The target was a collagen triple helix repeat family protein from Eubacteriales.

Target sequence: MTGATGVGIAEYAYIYNLGLQVVPIEADISFSNNGVILGNITHALGTAPIILGDAGTYSIWFNASCNEPNQFALFQNGAAVAGAIYGSGAGTQPNPGMVMVIANAGDVLTLRNHSSAAAVTLQTLAGGTQSNADAAILIQKMT

Starting minibinder sequence: SENASSEEIKKAMDKMWEFLKKQVASVYKDIEAFLEVHELFQKYQDNPEFRQQMQKLQQRIIEYLEENQ

Predicted structure:
């Protein structure tokens, strides 16, 4: 059953990186940690790809916090997702993004340093005294 | 906008937070609710305070999920 109301098994994932990481132009962020994951979403620690095992519509919220101005994009199966390129014109400022994607079973998501002027460095302890994920992606299956 | 008041930012963040909680805890999913919070995101995404709060929001949902799984 489909429509405005969601049906099926709840699926969500929080996948994030702790610690400093240099990300070259057109390289993907590697995520060191898996937080809570429910459903058929998979990710191997220290790698870039995140696998959406089930077809559906997904809400994707992401952030990259870099020392430098930057542009990051969500990629799906090696292609930039439309409307999912987000920038920060200032360094030491979070660069959040939020999109909805339609996925086939087995689709691969990556978060790529796409079209920044240079390699960027993910920044820990940004803006506060608490540890922060310097890159993070929150995935919630909506249909 | 970049010049939004702290109160406007707080209201937007409250709506973002309620959406996130509902979406991780519910078998009911609401695409219109997503579009609503996405519109708020587009409105405030260039605001520096909003950007900081979005990052903190992700940390907040992580803590919520770890406590309620």
């Amino acid at each position: 059953m489909t429509g405005a109301t969601g049906v099926g098994i709840a699926e969500y994932a929080y996948i994030y990186n702790l610690g400093l990481q240099v990300v070259p132009i057109e390289a993907d962020i590697s995520f060191s940690n898996n937080g809570v994951i429910l459903g058929n979403i998979t990710h191997a620690l220290g790698t870039a790809p995140i696998i959406l095992g089930d077809a559906g519509t997904y809400s994707i919220w992401f952030n990259a916090s870099c020392n430098e101005p930057n542009q990051f994009a969500l990629f799906q199966n090696g292609a930039a997702v439309a409307g999912a390129i987000y920038g920060s014109g200032a360094g030491t400022q979070p660069n959040p993004g939020m999109v909805m994607v339609i996925a086939n079973a087995g689709d691969v998501l990556t978060l790529r340093n796409h079209s920044s002027a240079a390699a960027v460095t993910l920044q820990t302890l940004a803006g506060g005294t608490q540890s922060n994920a310097d890159a993070a992606i929150l995935i919630q299956k909506m249909t | 906008s970049e010049n939004a008041s702290s109160e406007e930012i707080k209201k937007a963040m409250d709506k973002m937070w309620e959406f996130l909680k509902k979406q991780v805890a519910s078998v009911y999913k609401d695409i219109e609710a997503f579009l609503e919070v996405h519109e708020l995101f587009q409105k405030y995404q260039d605001n520096p305070e909003f950007r900081q709060q979005m990052q903190k929001l992700q940390q907040r949902i992580i803590e919520y999920l770890e406590e309620n799984q």

All structures and binding outcomes described here were computed, and none was measured in an assay.

The first candidate carried V24Y in binder helix 1, where the valine had only grazed target Y12 and Q140. With this substitution the binder was predicted to bind far better, and the candidate became the parent sequence. The pose shifted, and Y24 lay against target I9, hydrogen bonded to Q140 and formed a backbone-to-backbone hydrogen bond with G8. Tyrosine offers a broad ring and a polar tip, which probably let it engage both the target's N-terminal loop and a nearby strand.

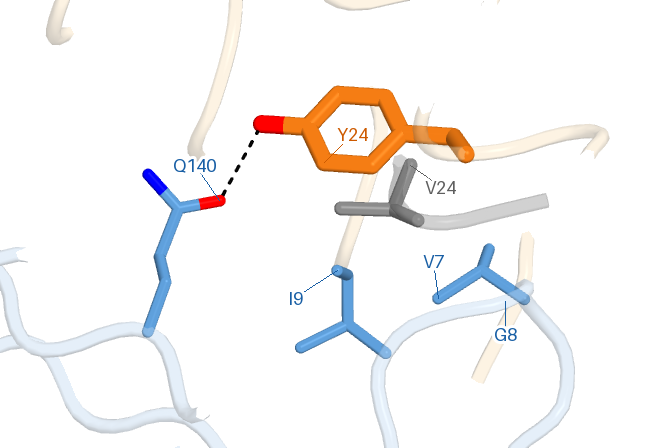
V24Y near target V7, G8, I9 and Q140, with the old binder laid onto the new pose, the old side chain in gray, the new one in orange and target residues in blue. Throughout, dashed lines are the polar contacts of just the one model drawn; the discussion ignores those that don't recur across predictions.

In helix 2, F34W enlarged a ring that had rested against target I9, S59, Q140 and M142. Relative to the parent sequence, predicted binding was far worse. The tryptophan kept S59 and M142 and reached W61 but left I9 and Q140, while binder F41 lost target Y86. The indole may have been too bulky to sit there without displacing its helix.

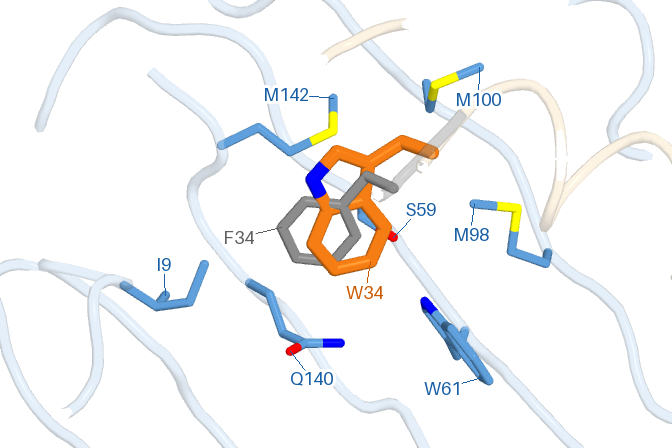
F34W with target I9, S59, W61, Q140 and M142.

V27G removed a side chain from the loop after helix 1, where the valine had made no lasting contact with the target. In silico, affinity declined steeply. The glycine merely brushed target G8, and the contacts did not explain the loss, although added loop flexibility may have contributed.

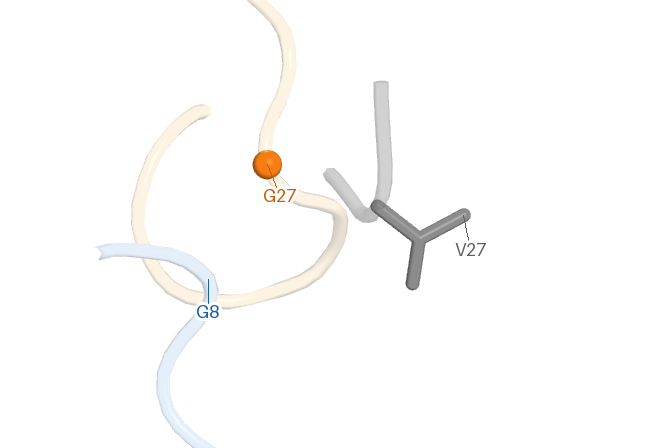
V27G beside target G8.

The next substitution was H38Q in helix 2, whose histidine had hydrogen bonded to target S59 and also touched M98, V99 and M100. The resulting binder was predicted to be much looser than the parent sequence. Glutamine retained only M98, and binder F34 lost target I9 and Q140. A flexible amide presumably fitted this methionine-rich surface less well than a compact ring.

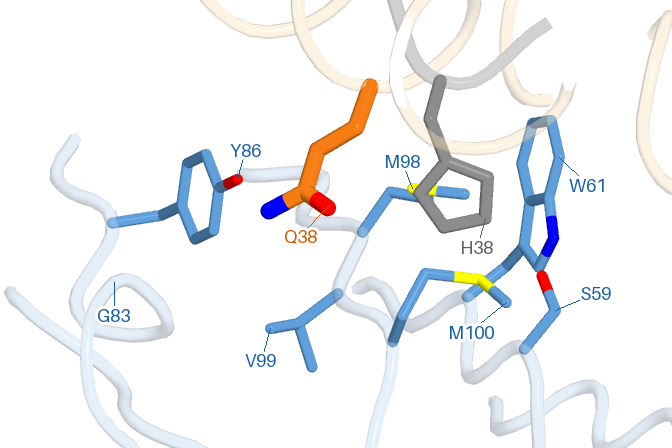
H38Q with target S59, M98, V99 and M100.

H38Q was then combined with I61Y, which replaced a helix 3 isoleucine lying against target W61 and L138. As for this pair, the binder ended up with far worse predicted binding. Its placement was too uncertain for new contacts to be described. Since H38Q had been unfavorable alone, the effect of the tyrosine remained unknown.

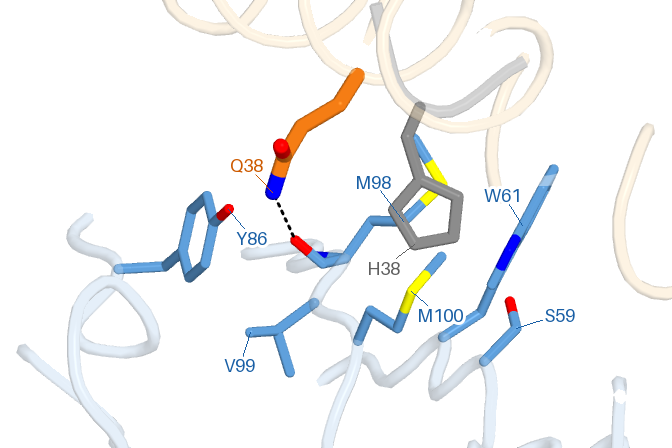
H38Q with target S59, W61, M98, V99 and M100.

Another candidate joined V37E in helix 2 to Q69I at the C-terminus. The valine had touched target W61 and M98, and the glutamine had hydrogen bonded to the backbone of target I37. Against the parent sequence, the computed outcome was far worse. I69 found target V7, Y12 and L38, but E37 scarcely reached the valine's former partners. A charge on that nonpolar patch and the lost hydrogen bond were both plausible costs.

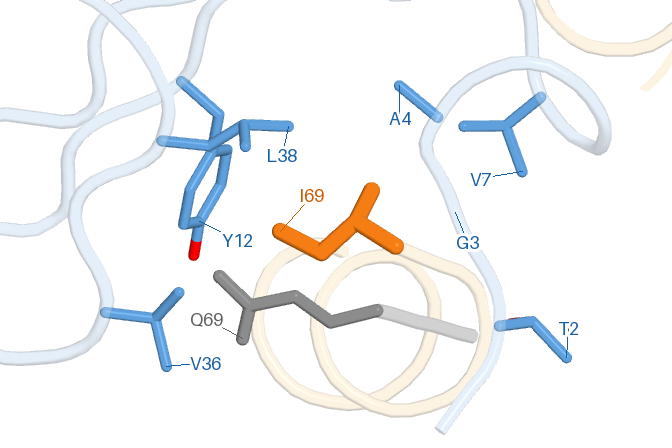
Q69I with target V7, Y12, V36 and L38.

F41L in helix 2 was paired with E66D in helix 3. The phenylalanine had covered target Y86, P96, G97 and M98, and the glutamate had leaned on target V36. Modelled affinity fell well below that of the parent sequence. D66 still reached V36, whereas L41 lost P96. The missing contact between ring and proline could have mattered, though neither substitution was tested alone.

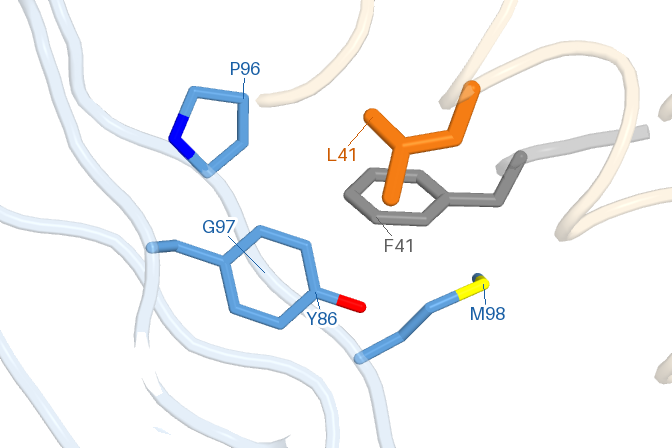
F41L with target Y86, P96, G97 and M98.

Q58M and I62A were evaluated together in helix 3. The glutamine had only skimmed target Y14, W61, A136 and L138, and the isoleucine had touched Y14. The resulting binder was predicted to be tighter, and it replaced the parent sequence, with Y24 retained. M58 settled against target Y14, W61, F62, A136 and I137, while A62 kept its contact with Y14. A flexible nonpolar chain likely suited this hydrophobic patch better than an amide, and alanine may have made room, but their contributions could not be separated.

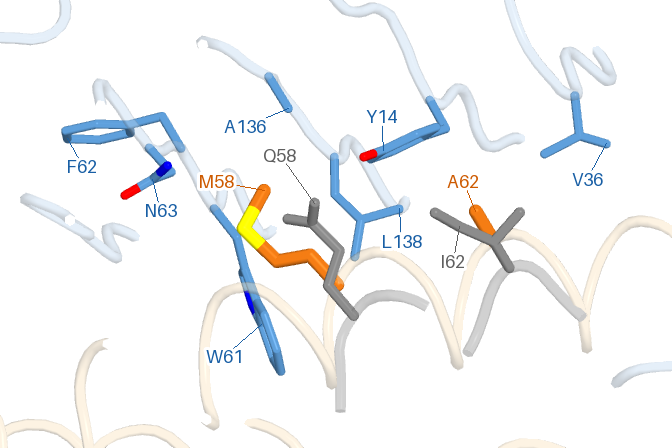
Q58M and I62A with target Y14, W61, F62, A136 and L138.

The reversion Y24V was next combined with F34W. In the new parent sequence, Y24 had engaged target V7, G8, I9 and Q140, and F34 had met target S59 and M100. This binder was predicted to bind far worse. W34 hydrogen bonded to S59 and added M98 and V99, but V24 made only glancing contacts, and binder Y64 and L65 lost target V7. The result agreed with the earlier preference for tyrosine at 24 and phenylalanine at 34.

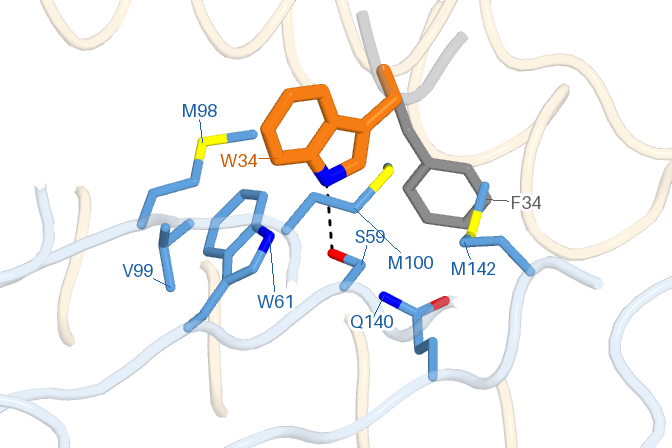
F34W with target S59, M98, V99 and M100.

L20K introduced a charge into helix 1 at a leucine that had rested on target W61. Compared with the parent sequence, predicted binding was much weaker. The lysine still touched W61 and hydrogen bonded to target S59 and Q140, but binder Y24 lost V7, I9 and its own bond to Q140. The new bonds apparently did not compensate for partly burying a charge and disturbing the tyrosine.

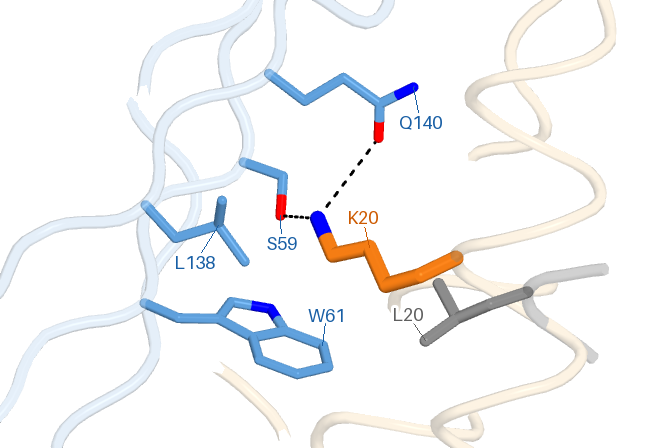
L20K with target S59, W61, L138 and Q140.

In helix 3, R51I replaced an arginine that had hydrogen bonded to the backbone of target G87 and P94 while lying along Q93, P94 and P96. In silico, affinity declined. Isoleucine preserved the contacts along that stretch but could make neither hydrogen bond, which suggested that the arginine's polar head was useful in its own right.

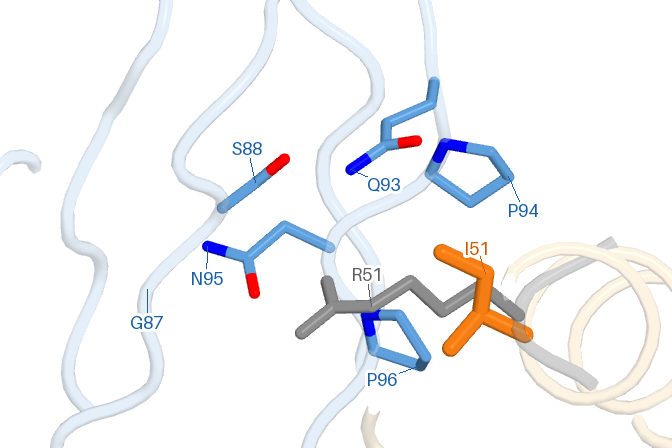
R51I with target G87, Q93, P94 and P96.

Position 38 was revisited with H38W, the histidine by then touching only target M98. The resulting binder was computed to be far looser than the parent sequence. Tryptophan gained no further partner, and binder Y24, Y64 and L65 all lost target V7. Taken with H38Q, this suggested that the site preferred a small ring, with a larger one perhaps shifting the binder.

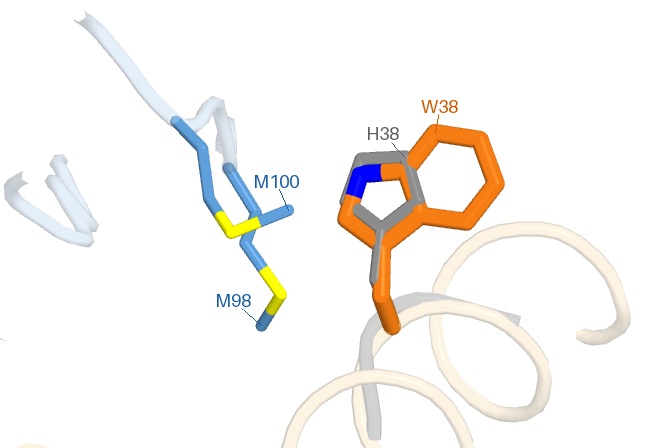
H38W with target M98 and M100.

Q55K and Y64L both altered helix 3. The glutamine had hydrogen bonded to target S65 and the backbone of A133, and the tyrosine had touched target V7. With both substitutions, the binder ended up far worse in predicted binding. K55 bonded to target S65 and N132 and touched N63 and P94, but L64 had no persistent partner, and binder Y24 lost V7, I9 and its bond to Q140. A weaker hold on the target's N-terminal loop was a possible cause, although the lysine could not be excluded.

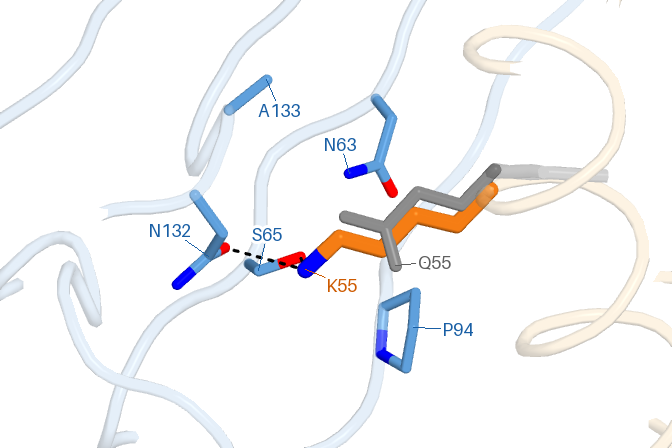
Q55K with target N63, S65, P94, N132 and A133.

Y24M and F41L together removed two aromatic rings, the first from target V7, I9 and Q140 and the second from target Y86 and P96 through M98. The computed outcome was worse than for the parent sequence. M24 lay against target Y12 and Q140 without the tyrosine's hydrogen bonds, and L41 again missed P96. Either loss could have been responsible.

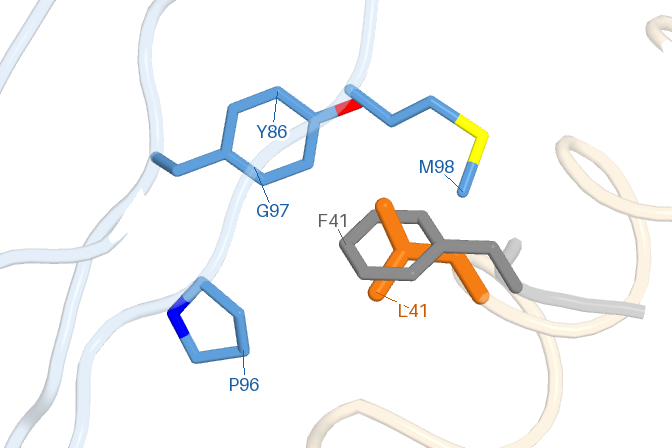
F41L with target Y86, P96, G97 and M98.

Y64N changed only the helix 3 tyrosine that had touched target V7. Modelled affinity dropped sharply relative to the parent sequence. Asparagine held no stable contact, and binder Y24 again lost V7, I9 and its bond to Q140. Because the same pattern had accompanied leucine at 64, the two tyrosines seemed to cooperate in holding the target's N-terminal loop.

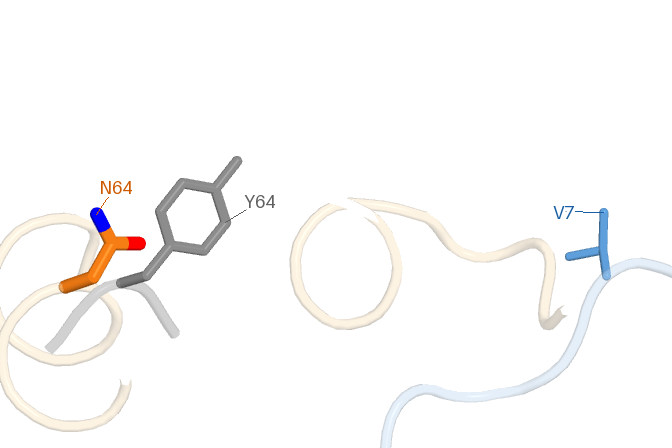
Y64N beside target V7.

F41L was also evaluated with M54Y, in which the helix 3 methionine had contacted target W61 and P96, the latter shared with F41. The resulting binder was predicted to be much looser. Y54 kept both partners and hydrogen bonded to the backbone of target G97, but L41 retained only Y86 and M98, and binder Q55 exchanged its bond to target S65 for one to N63. The new ring seemingly did not make up for the one removed, though its separate effect was unknown.

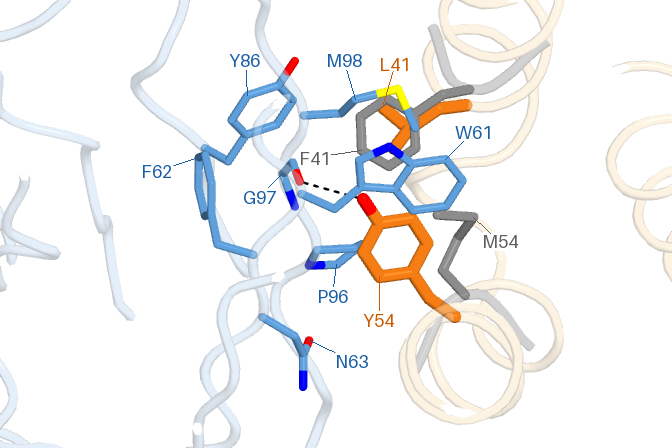
M54Y and F41L with target W61, Y86, P96, G97 and M98.

L57F enlarged a helix 3 leucine that had lain against target W61. The binder was predicted to bind about as well as before, and the parent sequence was kept. Phenylalanine touched the same tryptophan and gained no other partner, so the position appeared to tolerate either hydrophobic side chain.

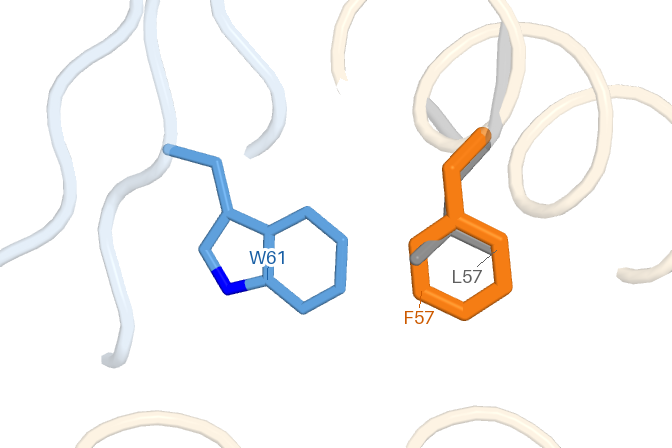
L57F beside target W61.

Q59D placed an acid in helix 3, where the glutamine had lightly brushed target Y14 and A133. Against the parent sequence, predicted binding was far worse. The aspartate hydrogen bonded to Y14, so the contacts did not account for the decline. Its weak helix propensity or the cost of desolvating its charge may have outweighed that bond.

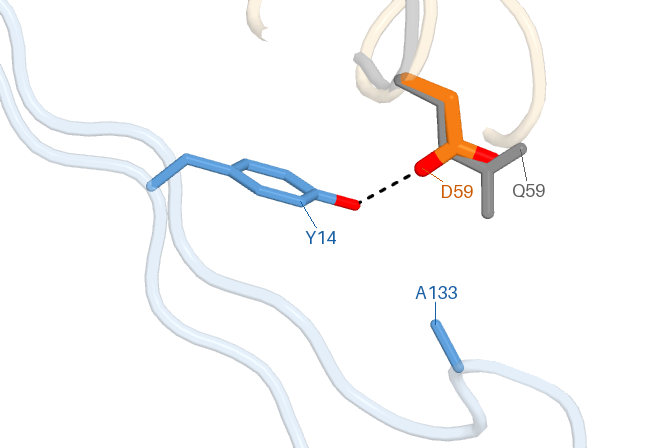
Q59D with target Y14 and A133.

The best design overall carried V24Y, Q58M and I62A. It was predicted to bind far better than the starting design, and its interface was modelled with confidence.

Final sequence: SENASSEEIKKAMDKMWEFLKKQYASVYKDIEAFLEVHELFQKYQDNPEFRQQMQKLMQRIAEYLEENQ

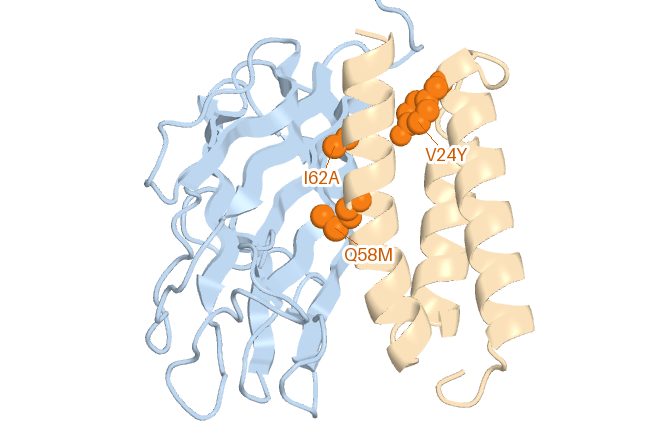
The whole final complex, with the target in pale blue, the binder in pale orange and the side chains that differ from the start as orange spheres.

The predictions favored a largely hydrophobic face across the target's strands. Binder L20, V37, M54, L57, M58 and I61 surrounded target W61, with methionine at 58 and alanine at 62 favored as a pair beside target Y14. Tyrosines at binder positions 24 and 64 held the target's N-terminal loop, and Y24 also bonded to Q140. Near target M98 and M100, the binder did best with phenylalanine at 34 and histidine at 38. Phenylalanine at 41 covered target Y86 and P96, although its replacement was never tested alone. At the edge, arginine at 51 was favored for its hydrogen bonds to the target backbone.

The predictions disfavored tryptophan at binder positions 34 and 38, glutamine at 38, glycine at 27, lysine at 20, aspartate at 59 and loss of either tyrosine. An added hydrogen bond was no guarantee of better predicted binding, particularly when it brought a charge to the interface or came at the expense of contacts with the target's N-terminal loop.